Side-chain replacements in a minibinder for an Idiomarina DUF3293 domain-containing protein

Target sequence: MDKQLMQAYQATNYVIDTQPPVTVRIGQSARALLKSATAIRSLSIITGYNPRSHRVSDAVNAAAHQRLRTAIHAVPGADIMATSVAQDPNQQWPDERGFLVANLSMEALSVLARGFDQHAVVWMPAPEFIAEVVVVDSSIA

Starting binder sequence: SPEDWFEDFTENELAAFIVIFLIELASNGGAESISYERVEEILKEMSEESLKKLLRALIRILRRQQ

This is the structural model for those sequences.
């Protein structure tokens, strides 16, 4: 893993579009996003923005975002719980929209992220839902 | 129609979706021996036309289950 990219992920604020918004950071539990009556095996954050870690136009990013939504929506057993925004607090990288997804397996998440040319995802498995960065394609960047 | 949902996908995105769809469907049926990596490798070598034909076939299977 590129040390600089890992540090960027660890510094990132993942703002979840819930009411009220919840911010998730690597190393923190996302359990606050859960309703106690719902059995959720995992949460994840995935984006289609800026594939291969190269900035592209807003229009290209918006189209990829919608394609990613379509793909996740069509997968049996997975649920989009909210949209997310990954924000660089140092403002050195633009905001990246993505999705908070329940119950997508790590293996499926990895395949999907690689298909959208993404380097890493955020993985938050039960029971603690502690957010961790998982590299899914080390050849990117 | 569902086929139109994927019209603007890149080949890699389409292949990735088909991989995860097949494996999640098979996992619900109890088939654990399917390798994501092996299926992904096979689908990545398919043309866009072939991937779209496969997608259409999968959609027909889903409709029959109802």
């Amino acid at each position: 893993m590129d040390k600089q990219l890992m540090q960027a992920y660890q510094a990132t604020n993942y703002v979840i579009d819930t009411q009220p918004p919840v911010t998730v950071r690597i190393g923190q539990s996302a359990r606050a996003l859960l309703k106690s009556a719902t059995a959720i095996r995992s949460l994840s954050i995935i984006t289609g923005y800026n594939p291969r870690s190269h900035r592209v136009s807003d229009a290209v990013n918006a189209a990829a975002h919608q394609r990613l939504r379509t793909a996740i929506h069509a997968v049996p057993g997975a649920d989009i719980m909210a949209t997310s925004v990954a924000q660089d607090p140092n403002q050195q990288w633009p905001d990246e929209r993505g999705f908070l997804v329940a119950n997508l397996s790590m293996e499926a998440l990895s395949v999907l992220a690689r298909g959208f040319d993404q380097h890493a995802v955020v993985w938050m498995p039960a029971p603690e839902f502690i957010a961790e960065v998982v590299v899914v394609d080390s050849s990117i960047a | 129609s569902p086929e139109d949902w994927f019209e603007d996908f890149t080949e890699n995105e389409l292949a990735a979706f088909i991989v995860i769809f097949l494996i999640e469907l098979a996992s619900n049926g109890g088939a654990e021996s399917i390798s994501y990596e092996r299926v992904e490798e096979i689908l990545k070598e398919m043309s866009e036309e072939s991937l779209k034909k496969l997608l259409r076939a999968l959609i027909r299977i889903l409709r029959r289950q109802q």

The target site spans two helical stretches, Arg67 to Ala74 and Glu107 to Phe116, plus loop residues Val75, Pro76 and Asp117. It offers a nonpolar surface bordered by charges. All structures and binding effects here are model predictions, not experimental findings.

Replacements are always in the binder, and the residues they contact belong to the target. Each trial is compared with the parent sequence, the best design so far, which changes only where stated.

Trial 1. Would glutamate 13 to histidine, with isoleucine 20 to valine, be a gain or a loss for binding? Prediction: A large loss. In the parent, Glu13 forms a salt bridge with Arg67 and lies against Phe116, while Ile20 nestles among Val75, Ala108, Val111 and Leu112. The variant has no reliable pose. Lost charge, reduced nonpolar bulk or both could be responsible.

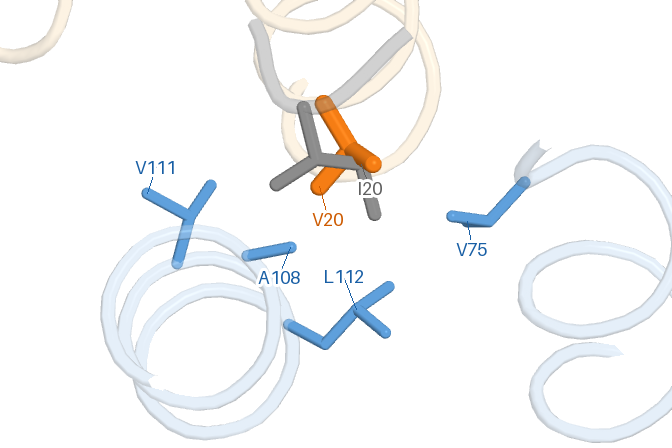
Isoleucine 20 to valine near target Val75, Val111 and Leu112, with the old side chain gray, the new orange and target residues blue. Only one of the repeated predictions is pictured each time, with dashes for its possible hydrogen bonds; some don't hold up in repeat predictions, and the text doesn't count them.

Trial 2. Before I order phenylalanine 9 to glutamine, does it hurt binding? Prediction: Yes, badly. The binder's loop residue Phe9 covers Arg67, Thr70 and Ala71, and with glutamine no convincing complex emerges. A flexible polar amide is probably a poor substitute for that broad nonpolar ring.

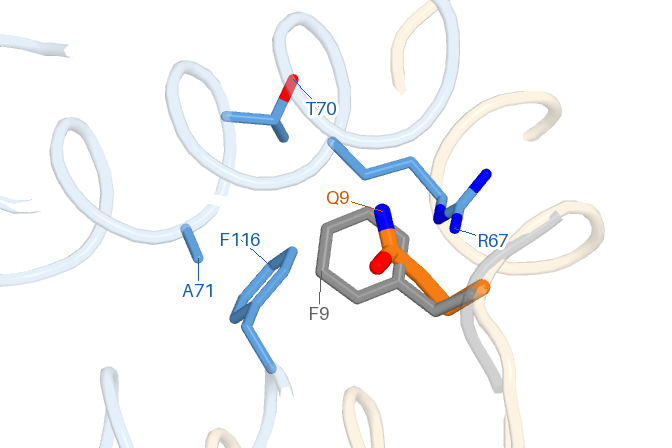
Phenylalanine 9 to glutamine, with target Arg67, Thr70 and Ala71.

Trial 3. Suppose asparagine 12 became glutamine. Would the binder be poorer? Prediction: No, about as good as before. Both residues touch Gly115. The longer glutamine adds hydrogen bonds to Asp117 and the backbone of Arg114 and Gly115, perhaps merely replacing bonds to water.

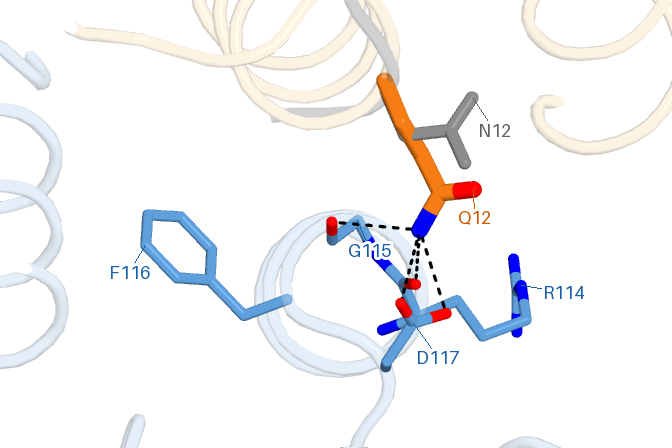
Asparagine 12 to glutamine, with target Arg114, Gly115 and Asp117.

Trial 4. How would binding shift with phenylalanine 6 to glutamine and alanine 16 to aspartate? Prediction: It would likely weaken sharply. Phe6, in the binder's first helix, rests on Thr70, and Ala16, in its second, on Val111. The variant's placement is uncertain. Burying a charge beside valine may be costly, though losing the ring could also matter.

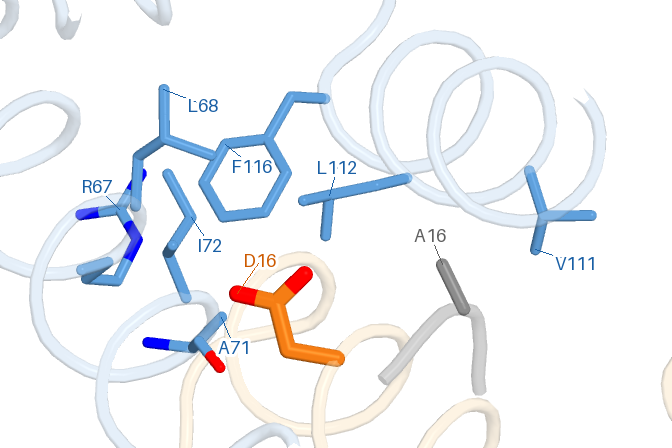
Alanine 16 to aspartate, overlaid on the parent's pose, near target Val111, Leu112 and Phe116.

Trial 5. Evaluate glutamate 13 to lysine with phenylalanine 21 to serine: better, worse or equivalent? Prediction: A far worse binder, with no dependable pose. Lysine would put a positive charge beside Arg67, suggesting repulsion. Phe21 only grazes Ala74 and Pro76, but its loss may contribute.

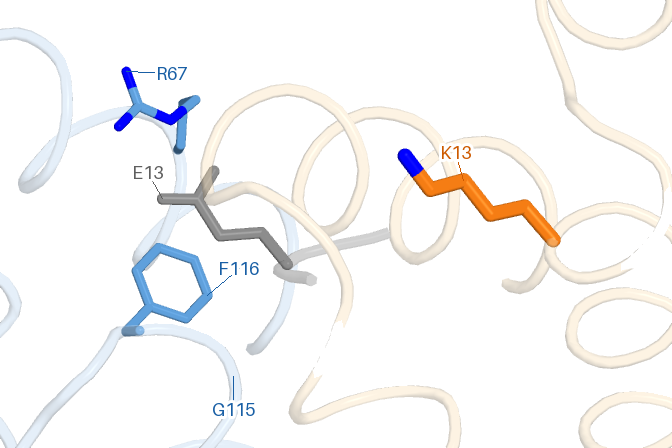
Glutamate 13 to lysine, overlaid on the parent's pose, with target Arg67 and Phe116.

Trial 6. Would phenylalanine 9 to tyrosine, with asparagine 12 to leucine, be a gain or a loss? Prediction: A large loss, leaving no credible complex. Tyrosine adds a hydroxyl where Phe9 meets Arg67, Thr70 and Ala71, and leucine removes the polar group beside Gly115. Either might fit poorly.

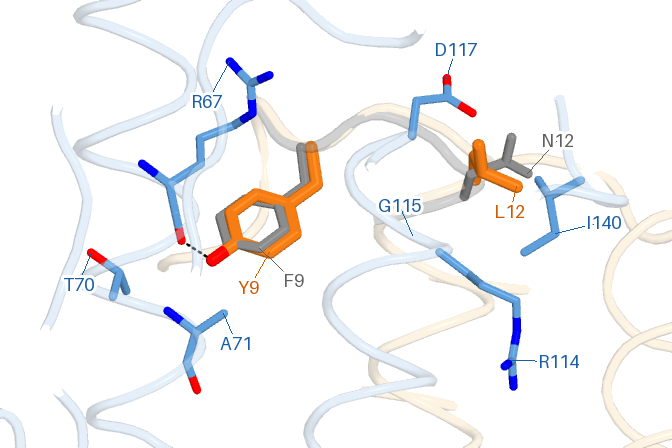
Phenylalanine 9 to tyrosine and asparagine 12 to leucine, with target Arg67, Thr70 and Gly115.

Trial 7. Before I order aspartate 8 to glutamine with glutamate 13 to lysine, does the pair hurt binding? Prediction: Yes, severely. Asp8 brushes Arg67 and Glu13 pairs with it, so the variant, which finds no reliable pose, loses negative charge and gains positive charge near that arginine. Repulsion is again plausible.

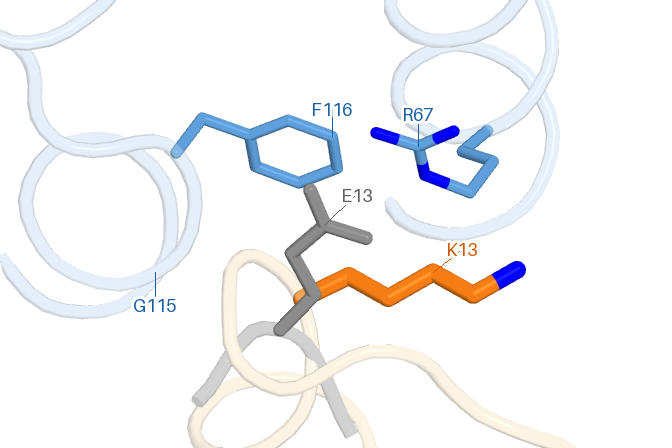
Glutamate 13 to lysine, with target Arg67, Gly115 and Phe116.

Trial 8. Suppose glutamate 13 became glutamine and glutamate 24 became aspartate. Would the binder be poorer? Prediction: Yes, much poorer, with its position unresolved. Glutamine cannot keep the Arg67 salt bridge. Glu24 only skims Val75, Ser105 and Ala108, but aspartate suits helices less well. Their effects cannot be separated.

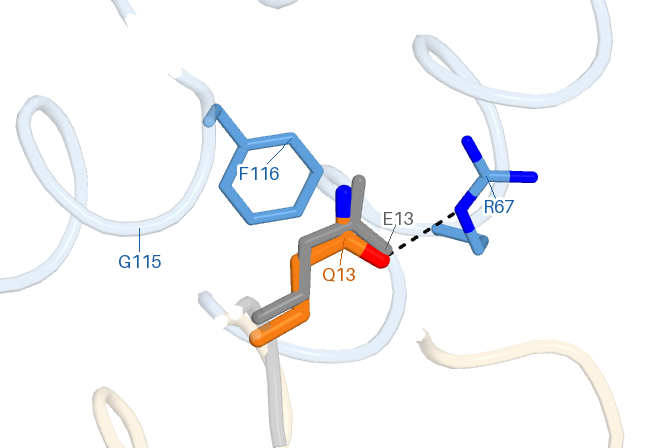
Glutamate 13 to glutamine, with target Arg67, Gly115 and Phe116.

Trial 9. How would binding shift with asparagine 12 to glutamine and glutamate 13 to aspartate? Prediction: It would likely weaken greatly, and no trustworthy pose appears. Gln12 alone is neutral, so suspicion falls on Asp13. It keeps the charge but may hold it too close to the backbone to suit Arg67 and Phe116.

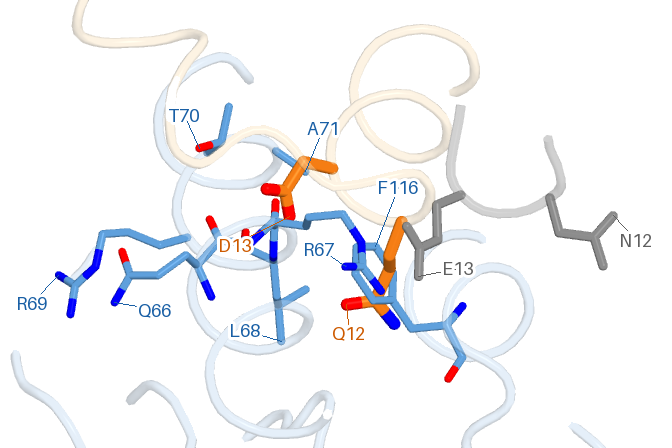
Asparagine 12 to glutamine and glutamate 13 to aspartate, overlaid on the parent's pose, near target Arg67 and Phe116.

Trial 10. Evaluate phenylalanine 17 to methionine: better, worse or equivalent? Prediction: A far better binder. Phe17 touches Ala71 and Ala74, whereas methionine keeps only Ala71. However, the binder's Trp5 now reaches Thr70 and Ala74, and its Asn12 hydrogen-bonds to Asp117. The slimmer, flexible side chain may let the binder settle more snugly. Met17 joins the parent sequence.

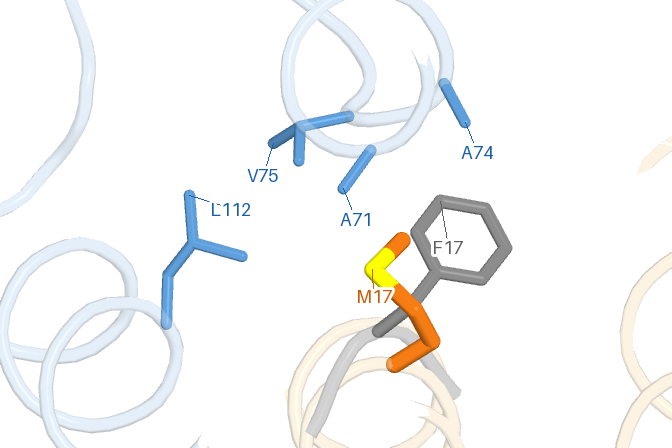
Phenylalanine 17 to methionine, with target Ala71 and Ala74.

Trial 11. Would isoleucine 23 to methionine be a gain or a loss? Prediction: A gain. Ile23 meets Glu107, and the longer, unbranched methionine extends to Ala108 too. The binder's Phe6 picks up Ala74, while Ile20 lets go of Ala108 and Phe21 of Pro76. The extra reach seems to outweigh those losses, and Met23 is carried forward.

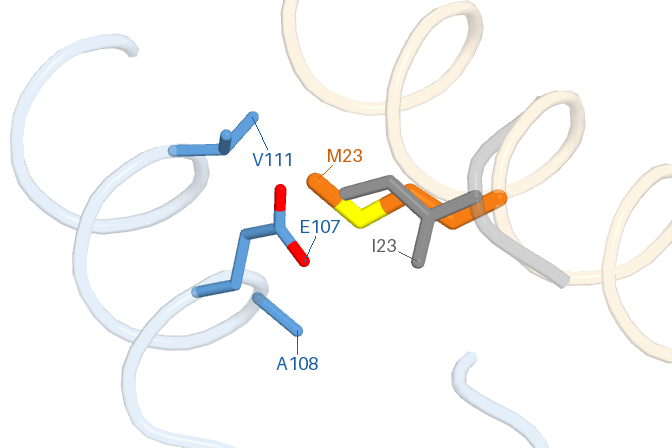
Isoleucine 23 to methionine, with target Glu107 and Ala108.

Trial 12. Before I order isoleucine 20 to tryptophan, does it hurt binding? Prediction: Yes, binding suffers. Tryptophan keeps Val75 but trades Val111 and Leu112 for Pro76 and Ala108, and the binder's Glu24 loses Pro76. The ring is probably too bulky for the hollow isoleucine occupies.

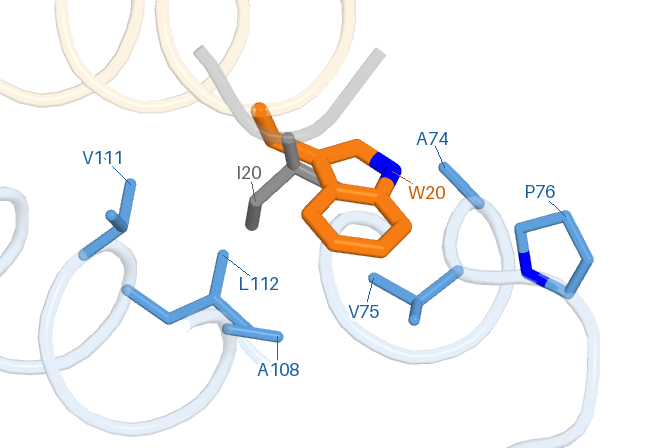
Isoleucine 20 to tryptophan, with target Val75, Pro76, Val111 and Leu112.

Trial 13. Suppose phenylalanine 6 became asparagine and aspartate 8 became tryptophan. Would the binder be poorer? Prediction: Yes, far poorer. Phe6 lies on Ala74, but asparagine makes no lasting contact. Trp8 hardly reaches Arg67, which Asp8 leans on, and the binder's Phe9 loses Ala71. Together the replacements appear to loosen this end of the interface.

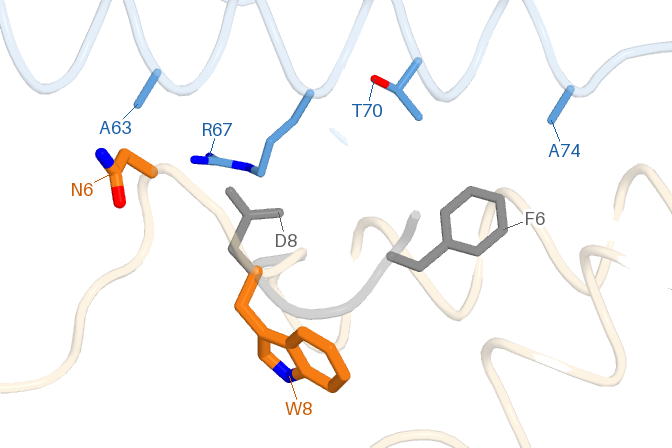
Phenylalanine 6 to asparagine and aspartate 8 to tryptophan, with target Arg67, Thr70 and Ala74.

Trial 14. How would binding shift with phenylalanine 21 to tyrosine and arginine 63 to lysine? Prediction: It would probably not shift. Tyr21 keeps the Ala74 contact, adds a hydrogen bond to its backbone and touches Pro76, without evident benefit. Neither residue at binder position 63 steadily engages the target.

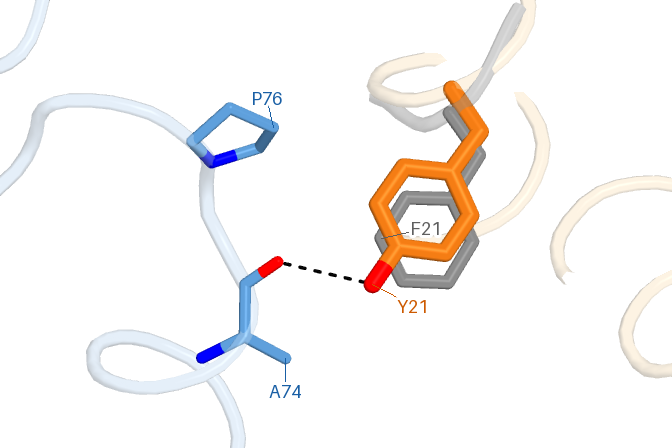
Phenylalanine 21 to tyrosine, with target Ala74 and Pro76.

Trial 15. Evaluate glutamate 13 to leucine: better, worse or equivalent? Prediction: A far worse binder, with no convincing placement. Leucine cannot pair with Arg67 as glutamate does, and its forked tip may fit awkwardly between that arginine and Phe116.

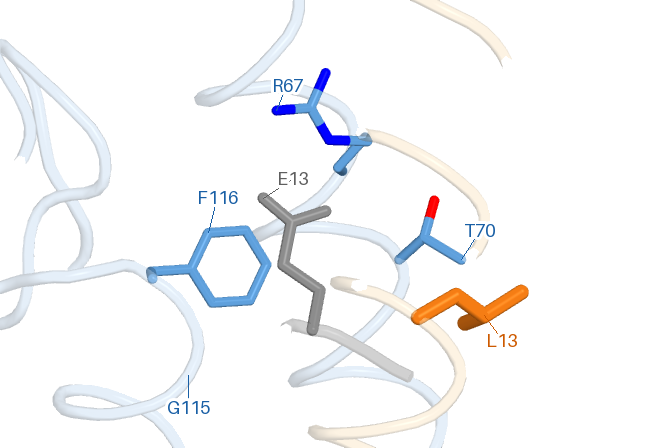
Glutamate 13 to leucine, overlaid on the parent's pose, with target Arg67 and Phe116.

Trial 16. Would glutamate 13 to valine be a gain or a loss? Prediction: Neither one. Valine keeps Phe116 and gives up Arg67, with small contact gains and losses elsewhere. The salt bridge therefore looks dispensable in this parent. Valine's compactness may distinguish it from leucine, but the contacts do not settle that.

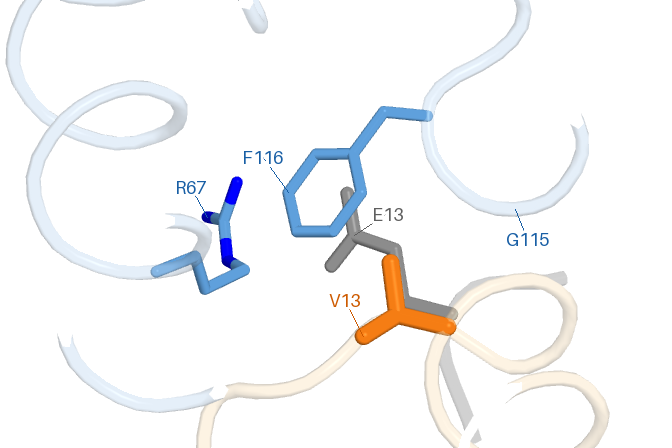
Glutamate 13 to valine, with target Arg67 and Phe116.

Trial 17. Before I order methionine 17 to isoleucine with methionine 23 to threonine, does the pair hurt binding? Prediction: Yes, it weakens. Ile17 still touches Ala71, but the short Thr23 abandons Glu107 and Ala108. Lost reach is a plausible cause, although both new residues also branch near the backbone, which helices favor less.

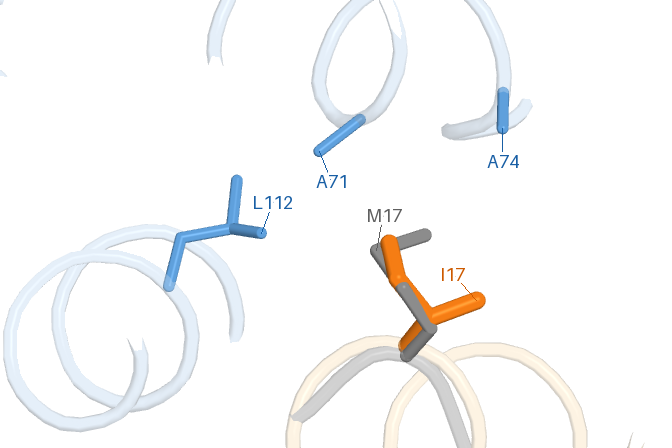
Methionine 17 to isoleucine, with target Ala71, Ala74 and Leu112.

Trial 18. Suppose alanine 16 became methionine and phenylalanine 21 became tryptophan. Would the binder be poorer? Prediction: Yes, much poorer. Met16 keeps Val111 and adds Gly115, while Trp21 keeps Ala74 and hydrogen-bonds to its backbone. The binder's Asn12 also gains bonds to the target backbone. These added contacts do not explain the decline, though crowding is possible.

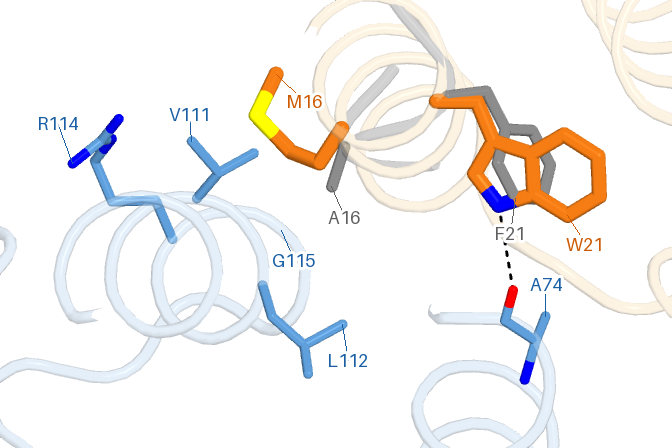
Alanine 16 to methionine and phenylalanine 21 to tryptophan, with target Ala74, Val111 and Gly115.

Trial 19. How would binding shift with glutamate 13 to glutamine and tyrosine 36 to proline? Prediction: It would probably strengthen. Gln13 swaps the Arg67 salt bridge for a hydrogen bond and still lies against Arg67 and Phe116. In the binder's third helix, Tyr36 only grazes Glu107, whereas Pro36 rests on Val111 and neighboring Glu37 gains a salt bridge with Arg114. Neither replacement can take sole credit, and Gln13 fares badly in trial 8's different setting. Both are kept.

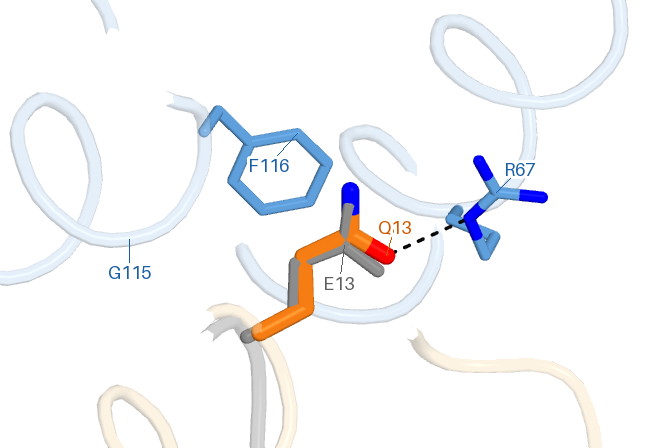
Glutamate 13 to glutamine, with target Arg67, Gly115 and Phe116.

The best design carries Gln13, Met17, Met23 and Pro36. It has a confidently modelled interface and is predicted to bind far better than the start.

Final binder sequence: SPEDWFEDFTENQLAAMIVIFLMELASNGGAESISPERVEEILKEMSEESLKKLLRALIRILRRQQ

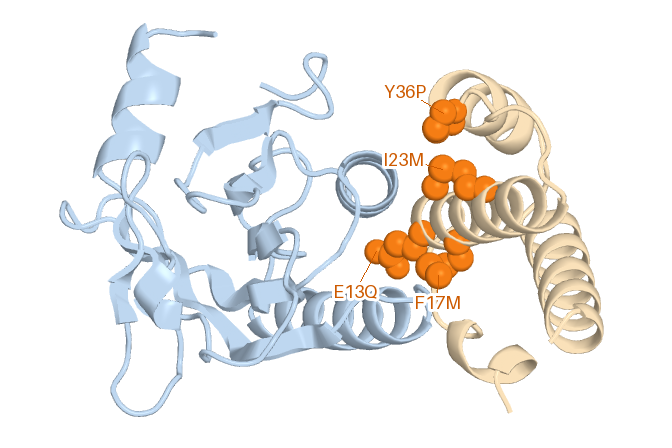
The final complex, with the target pale blue, the binder pale orange and side chains that differ from the start as orange spheres.

What does this target want from a binder? The predictions favor aromatic cover along its Arg67 to Ala74 helix, from binder Trp5, Phe6 and especially Phe9. The binder's second helix supplies fitted nonpolar side chains: small Ala16 and Val19 against Val111, Ile20 among Val75, Val111 and Leu112, and flexible methionines at 17 and 23, facing Ala71 and Ala108 respectively.

Around the rim, the favored design places an amide at binder position 12 near Asp117, Pro36 against Val111, and Glu37 and Glu40 opposite Arg114. Position 13 accepts glutamate, valine or, alongside Pro36, glutamine, so fit seems to matter as well as charge.

The predictions argue against glutamine at 9, leucine at 13 and tryptophan at 20. Less certainly, because they are tried only in pairs, they disfavor lysine, histidine or aspartate at 13, polar residues at 6, charge or bulk at 16 and a short side chain at 23. Extra hydrogen bonds at the rim do not by themselves improve predicted binding.